A phenylalanine on a β-strand marks the site studied here, on a bacterial NAD-dependent epimerase/dehydratase domain-containing protein. The binder was a nanobody, numbered sequentially along its chain rather than by an antibody scheme. Every structure and binding outcome described here was computed, not measured.

Target: MNFWRDKRVIVTGGAGFLGSYIVKKLKKRGCKNIFVPLVEDYDLTKEKNVIRLYKDYPADIVIHLAAVVGGIGANRENPGKFYYDNLVMGAMLMEYARQFKVDKFVALGTIRF

Starting nanobody: QVQLQESGGGLVQAGGSLRLSCAASGGTSSSLAMAWFRQAPGKAREFAAGIRLFSGSADYEDSVKGRFTISRDNAKNTMYLQMNSLKPEDTAVYYCAAAESLIGSKLDILKNYDYWGKGTQVTVSS

Predicted starting complex, target first:
């Protein structure tokens, strides 16, 4: 039996460069139920929208690829703000995944130098 | 595999009402959304109404808002479109559609729908 066939999957960042590739691979592996939130509909830096995401689209697996990025100039002017927003988004997504009983939460790891 | 069957179309006078039905079979438990699209003669297929299956929230095209109501009966695995105050401009073939995957929350993107019915004709005479 295909592991992915009955899985409900959320891919944050699934319309981005890496995310679109991952969504394509999941579909090729037989995953049919994939939701890709877009920032215009789900600003995941806001707790209410993280809750709304999990209510609107119950999931078995969450793959978190989204990141808050600014342009080159914005990154140089507000580096701590972008780092904070990304940390808070990841923490909220993970905690509410636990509360909504998501089976598996997969995130891109922190790159270490 | 999901199969969709529309019914309830027909001829009605302006100001009248119709209720369209879309019966789904073949394992629709994986669908995230269902919608009605319509295609008037000589025009592109356009969104009319859609519903998110887990939340029950619905979106409507502006010209049908307040006149059309989309709903679903989970026990019968059937989606309905109640169409009131019908106008000649509502004349079209109405298609039921279902999506297993969605990018974004918008229900009006035709390419997001994986399964389609054959359509049912609605004709509104003046």
């Amino acid at each position: 039996m295909n592991f992915w066939r009955d899985k409900r999957v959320i891919v944050t960042g699934g319309a981005g460069f890496l995310g679109s590739y991952i969504v394509k691979k999941l579909k090729k592996r037989g995953c049919k139920n994939i939701f890709v939130p877009l920032v215009e509909d789900y600003d995941l830096t806001k707790e209410k929208n993280v809750i709304r995401l999990y209510k609107d689209y119950p999931a078995d697996i969450v793959i978190h690829l989204a990141a808050v990025v600014g342009g080159i100039g914005a990154n140089r002017e507000n580096p701590g703000k972008f780092y904070y927003d990304n940390l808070v988004m990841g923490a909220m997504l993970m905690e509410y995944a636990r509360q909504f009983k998501v089976d598996k939460f997969v995130a891109l790891g922190t790159i270490r130098f | 595999q999901v199969q969709l069957q529309e019914s309830g179309g027909g001829l009605v006078q302006a100001g009248g009402s119709l209720r369209l039905s879309c019966a789904a079979s073949g394992g629709t438990s994986s669908s995230l959304a269902m919608a009605w699209f319509r295609q008037a003669p000589g025009k592109a297929r356009e969104f009319a109404a859609g519903i998110r299956l887990f939340s029950g929230s619905a979106d409507y095209e502006d010209s049908v808002k307040g006149r059309f109501t989309i709903s679903r009966d989970n026990a019968k695995n059937t989606m309905y479109l109640q169409m009131n105050s019908l106008k000649p401009e509502d004349t079209a073939v109405y298609y039921c559609a279902a999506a297993e995957s969605l990018i974004g929350s918008k229900l009006d993107i035709l390419k997001n729908y994986d399964y389609w019915g054959k359509g049912t004709q609605v004709t509104v005479s003046s």

In the starting model, the binder's CDR3 loop ran alongside the target from Lys32 to Asp41, pairing backbones with Ile34 and Val36. CDR1 met target Asn33 and Phe35, and CDR2 reached Pro58.

## Design 1: Ser101

Ser101→Asn replaced a CDR3 serine that hydrogen-bonded to the backbone of target Lys32 and Ile34 and rested against Ile34. Per the model, the change probably lowered affinity. No reliable pose emerged; the longer amide may have been unable to fit where a short hydroxyl reached the backbone.

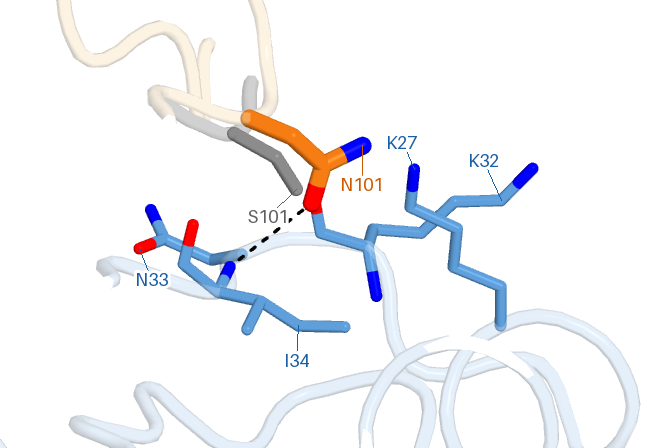
Ser101→Asn near target Lys32 and Ile34, with the old side chain gray, the new one orange and target residues blue. Throughout, dashed lines are the polar contacts of just the one model drawn; some don't hold up in repeat predictions, and the text doesn't count them.

## Design 2: CDR1 and CDR3

Leu32→Phe, Ser101→Asp, Leu102→Gly and Ile103→Val came together. Besides the serine's hydrogen bonds, they involved Leu32's packing on target Asn33 and Phe35, Leu102's on Phe35, and Ile103's on Val36 and Leu38. Predicted affinity fell sharply, and the binder could not be placed with confidence. Lost hydrophobic surface and a carboxylate facing backbone carbonyls were both plausible causes.

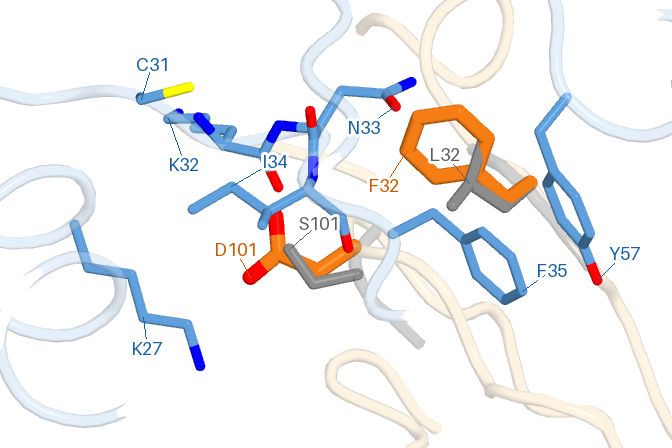
Leu32→Phe and Ser101→Asp, overlaid on the earlier pose near target Lys32, Asn33, Ile34 and Phe35.

## Design 3: CDR1 and CDR3

This design combined Ser30→Asp, Ser31→Lys, Ser101→Asp and Gly104→Leu. Ser30's backbone had bonded to target Asn33, Ser31 had no steady partner, Ser101 bonded to Lys32 and Ile34, and Gly104 paired backbones with Val36. The model suggested that the set severely hindered recognition. The pose became uncertain, perhaps through disturbed strand pairing, though no single change could be blamed.

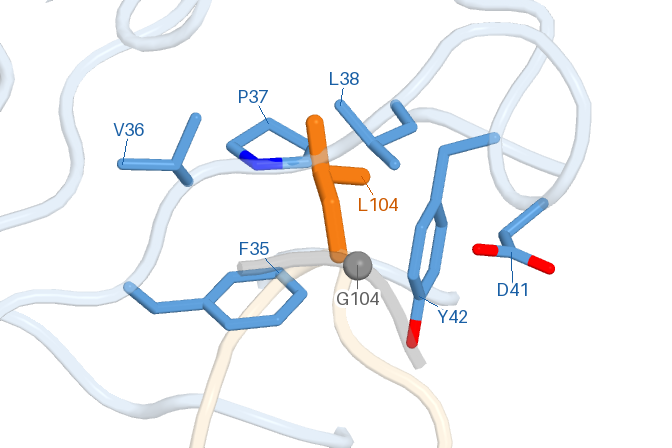
Gly104→Leu, overlaid on the earlier pose near target Val36, Leu38 and Asp41.

## Design 4: Leu110

Leu110→Glu altered a CDR3 residue with no lasting target contact. The variant was predicted to bind about as strongly as the starting design. Glutamate also stayed clear of the target, which probably explained the indifference. The change was not kept.

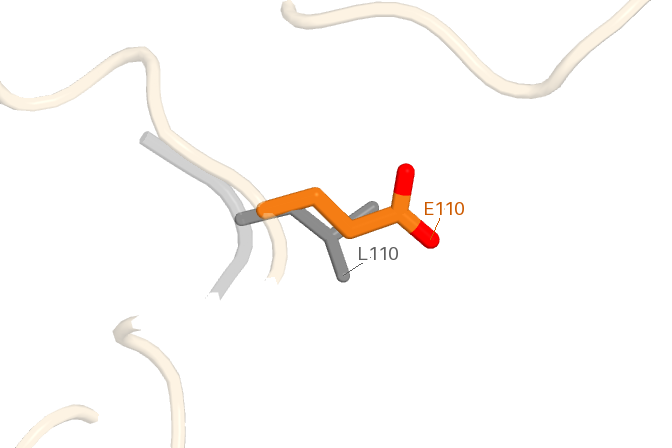
Leu110→Glu, with no target residue close enough to be drawn.

## Design 5: Leu102

Leu102→Tyr changed a residue that paired backbones with target Ile34 and Val36 and lay against Phe35. With tyrosine, the modelled binder held the target far less firmly. No dependable pose remained, suggesting that a long, rigid ring did not fit the space beside the paired strands.

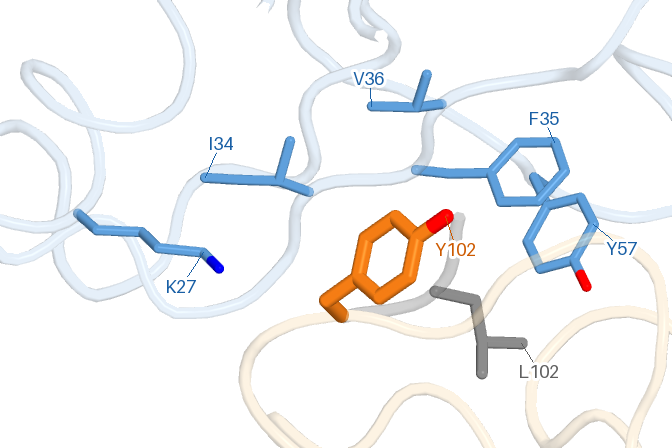
Leu102→Tyr near target Ile34, Phe35 and Val36.

## Design 6: CDR2 and CDR3

Ser55→Arg, Glu100→Tyr, Leu102→Ile and Gly104→Ala were tried together. Ser55 had grazed target Asp56, Glu100 had leaned on Lys32, and the other two supplied the backbone pairing. Predicted engagement waned greatly, leaving no credible pose. A methyl group at position 104 might have crowded the pairing, but the four effects could not be separated.

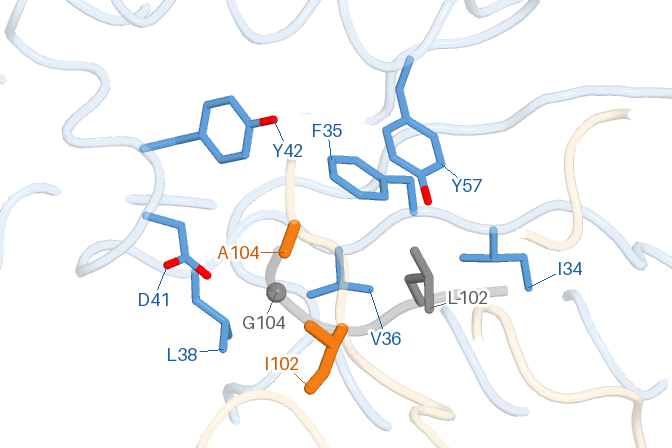
Leu102→Ile and Gly104→Ala near target Ile34, Phe35 and Val36.

## Design 7: Phe54

Phe54→Leu removed a CDR2 ring that packed against target Pro58. According to the model, affinity probably dropped. The complex was no longer confidently placed; a flat ring may have suited this surface better than a branched aliphatic group.

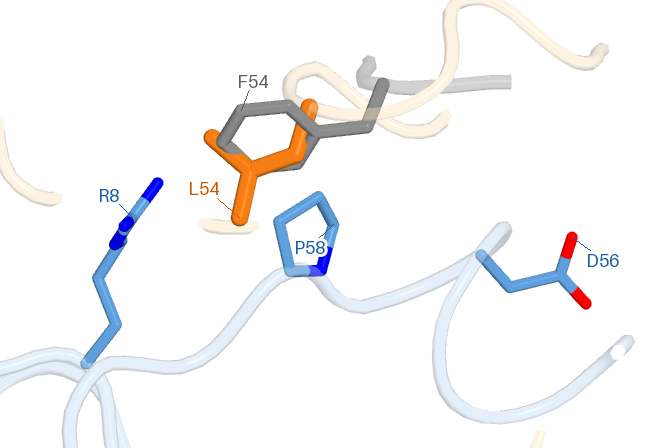
Phe54→Leu near target Arg8, Asp56 and Pro58.

## Design 8: CDR2 and CDR3

Phe54→Leu was joined by Ser101→Asp, Leu102→His and Gly104→Tyr, altering the contact with target Pro58 and three residues bonded to the backbone between Lys32 and Val36. Together they greatly lowered computed affinity, and no convincing pose was found. Phe54→Leu had been unfavorable alone, and the larger CDR3 side chains probably compounded the loss.

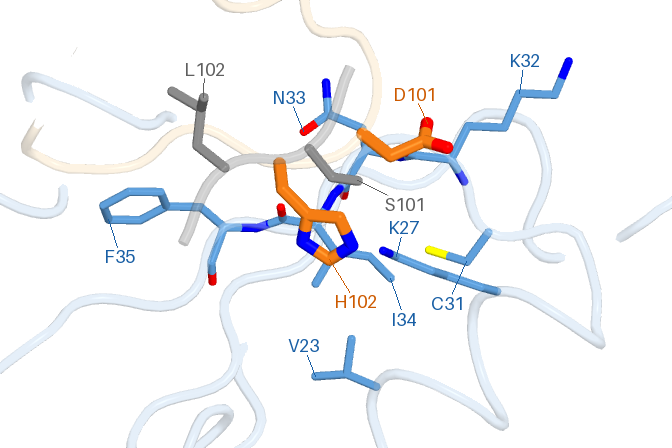
Leu102→His and Ser101→Asp, overlaid on the earlier pose near target Lys32, Ile34 and Phe35.

## Design 9: Gly104

Gly104→Ser added a small side chain where the binder paired backbones with target Val36. The model indicated that this hindered recognition, and it gave no trustworthy pose. Glycine may have been needed for a close approach, or for backbone angles that other residues adopt poorly.

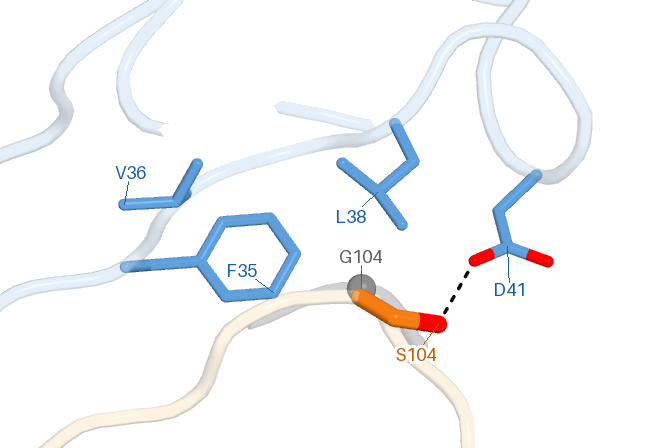
Gly104→Ser near target Val36, Leu38 and Asp41.

## Design 10: Ser105

Ser105→Thr modified a residue that touched target Asp41 and hydrogen-bonded to it through both backbone and side chain. The variant was predicted to bind more strongly than the starting design and became the best design so far. Threonine kept all these contacts, so they did not explain the gain. Its branched side chain may have steadied the loop while preserving the hydroxyl.

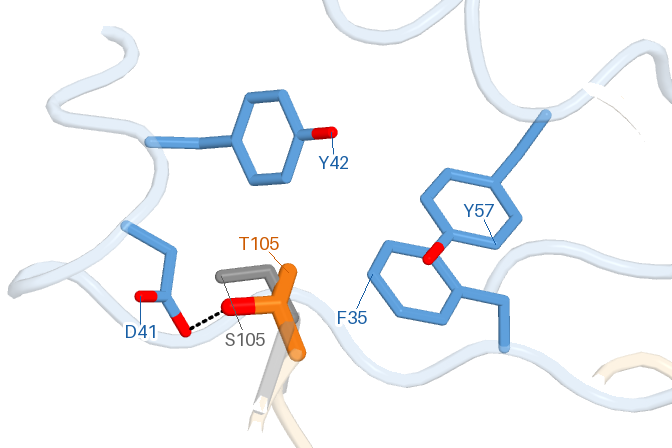
Ser105→Thr near target Asp41, Tyr42 and Tyr57.

## Design 11: Gly104

On the Thr105 background, Gly104→Ile put a branched side chain at the backbone contact with target Val36. The modelled binder held the target much less firmly and had no well-defined pose. The loss exceeded that with serine, as crowding would imply.

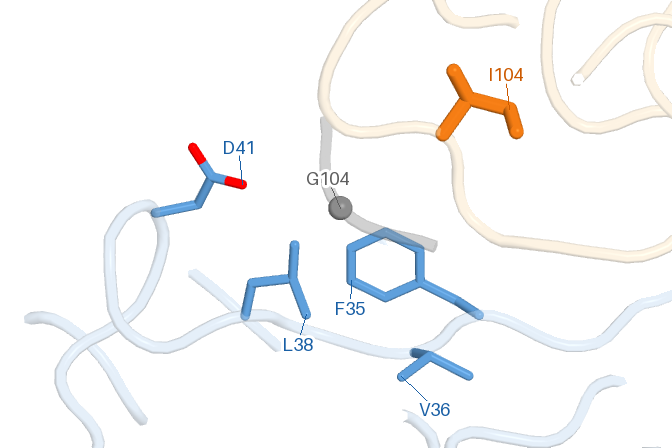
Gly104→Ile, overlaid on the earlier pose near target Phe35, Val36 and Asp41.

## Design 12: Ile103

Ile103→Trp enlarged a residue that nestled against target Val36 and Leu38. Computed engagement waned steeply, with no reliable placement. Although hydrophobic, the indole was probably too large to sit there while its neighbors stayed paired with the target.

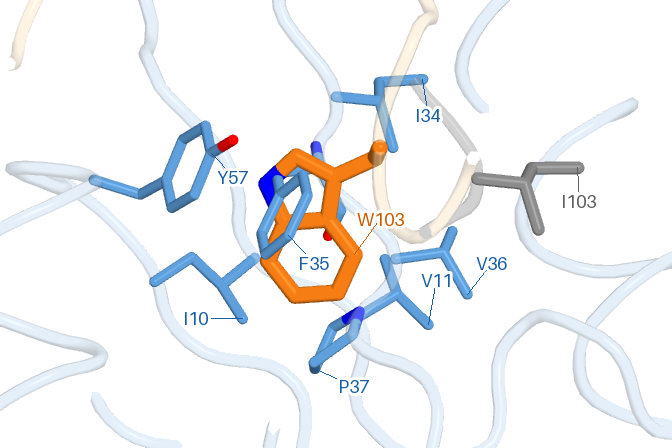
Ile103→Trp, overlaid on the earlier pose near target Phe35, Val36 and Pro37.

## Design 13: Ser55

Ser55→Arg, now alone, lengthened a CDR2 residue that only brushed target Asp56. Per the model, it probably left affinity about the same. Arginine packed against Asp56 and formed a salt bridge, but the cost of shedding water and ordering a flexible side chain may have offset this. Serine was retained.

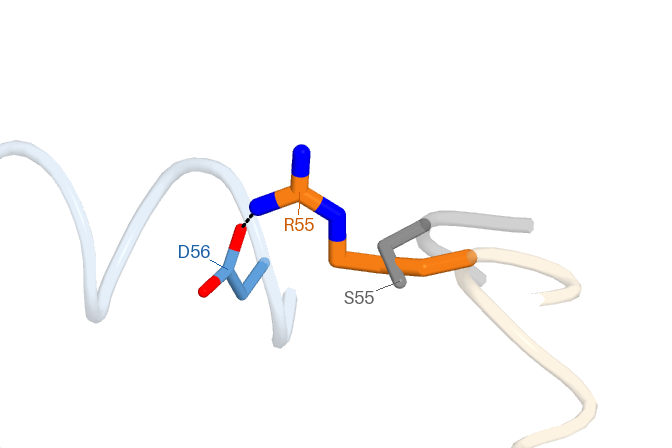
Ser55→Arg beside target Asp56.

## Design 14: Gly104

Gly104→Trp placed the largest side chain at the pairing with target Val36. Predicted affinity fell heavily, and the pose was unresolved. Together with serine and isoleucine, this suggested that the position had little room for any side chain.

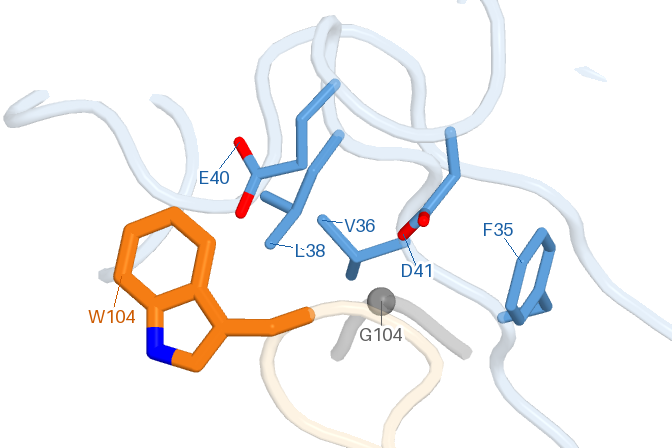
Gly104→Trp, overlaid on the earlier pose near target Val36, Leu38 and Asp41.

## Design 15: Ser30

Ser30→Lys changed a CDR1 residue that, in the best design so far, rested against target Lys32. The model suggested that recognition was essentially unaffected. The lysine packed against target Asp6 in a salt bridge, and its backbone bonded to Asn33, while binder Phe54 lost contact with Pro58. Gains and losses may have cancelled, and the change was dropped.

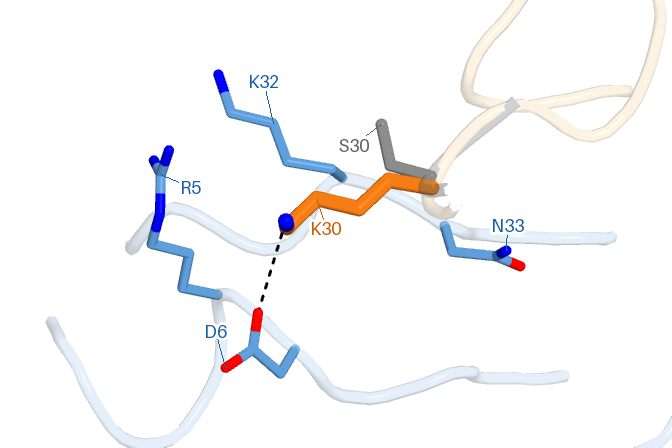
Ser30→Lys near target Asp6, Lys32 and Asn33.

## Design 16: Glu100

Glu100→Pro replaced the CDR3 residue lying against target Lys32. The variant was expected to bind more strongly than the best design so far, and took its place. Proline only skimmed Lys32, Asn33 and Ile34, so extra contact was an unlikely explanation. Its ring may instead have preorganized the loop just ahead of the pairing segment.

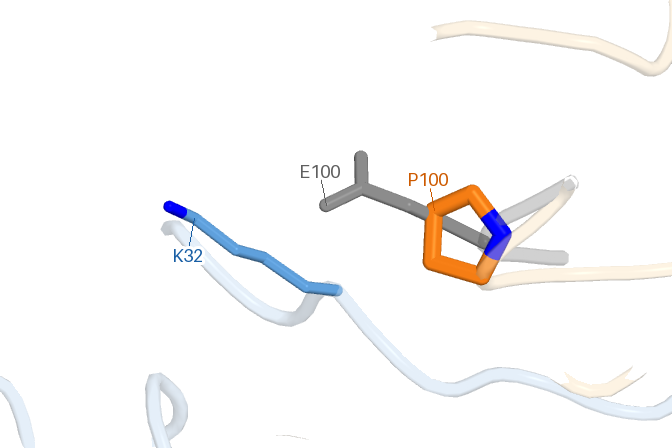
Glu100→Pro beside target Lys32.

## Design 17: All three loops

Leu32→Tyr, Phe54→Tyr, Leu102→Ile and Lys111→Glu were added to the design carrying Pro100 and Thr105. There, Leu32 touched target Asn33, Phe35 and Tyr57; Phe54 touched Lys55, Asp56 and Pro58; Leu102 lay along the strand; and Lys111 had no steady partner. With these changes, the modelled binder held the target less firmly.

Tyr32 added contact with Ile34, Ile102 kept leucine's interactions, and Glu111 stayed away from the target. Tyr54 merely grazed Asp56, so lost CDR2 packing was a plausible but unproven cause. None of the changes was kept.

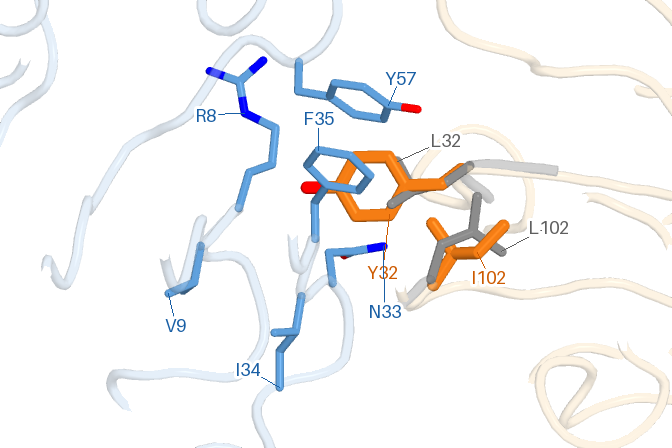
Leu32→Tyr and Leu102→Ile near target Asn33, Ile34, Phe35 and Tyr57.

## Design 18: All three loops

Ser31→Leu, Leu32→Tyr, Phe54→His and Asp108→Asn were made on the same background. Ser31 and Asp108 lacked steady contacts, while Leu32 sat against target Asn33, Phe35 and Tyr57, and Phe54 against Lys55, Asp56 and Pro58. Predicted engagement intensified, and all four changes were kept.

Tyr32 retained leucine's partners, His54 packed against Asp56 and Tyr57, and Pro100 gained a backbone hydrogen bond to Asn33. Leu31 and Asn108 made no lasting contact. The two rings may have fitted well around Tyr57, but no change could be credited individually.

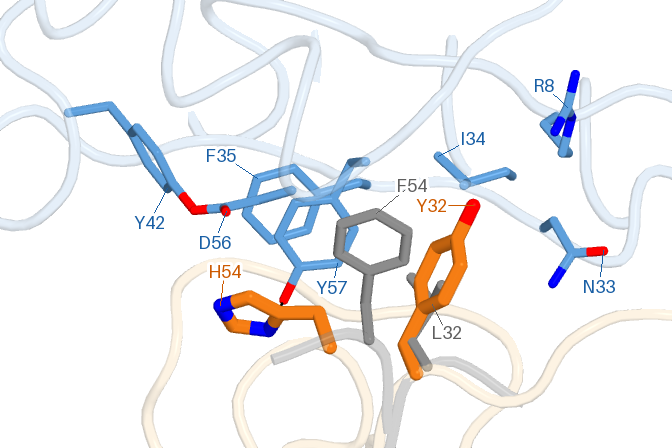
Leu32→Tyr and Phe54→His near target Asn33, Phe35, Asp56 and Tyr57.

## What the target favored

Design 18 was the best overall, carrying Ser31→Leu, Leu32→Tyr, Phe54→His, Glu100→Pro, Ser105→Thr and Asp108→Asn. It was predicted to bind far better than the start, with moderate confidence in the interface.

Final nanobody: QVQLQESGGGLVQAGGSLRLSCAASGGTSSLYAMAWFRQAPGKAREFAAGIRLHSGSADYEDSVKGRFTISRDNAKNTMYLQMNSLKPEDTAVYYCAAAPSLIGTKLNILKNYDYWGKGTQVTVSS

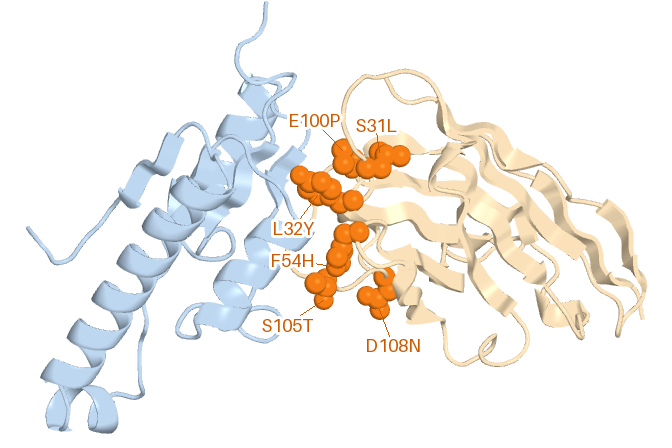
The final complex, with the target pale blue, the binder pale orange and side chains that differ from the start as orange spheres.

The predictions favored a CDR3 that lay closely along the target's Ile34–Val36 backbone. This called for a small hydroxyl at binder position 101, aliphatic side chains at 102 and 103 against target Phe35 and Val36, and glycine at 104. Proline at 100 and threonine at 105, the latter bonded to target Asp41, each helped as single changes. Around this core, the best combination placed tyrosine at 32 against target Asn33, Phe35 and Tyr57, and histidine at 54 against Asp56 and Tyr57.

The predictions argued against asparagine at binder position 101, large rings at 102 or 103, any of the side chains tried at 104, and leucine at 54. New salt bridges from positions 30 and 55 brought no clear benefit, suggesting that close fit along the strand mattered more than added charge at its margins.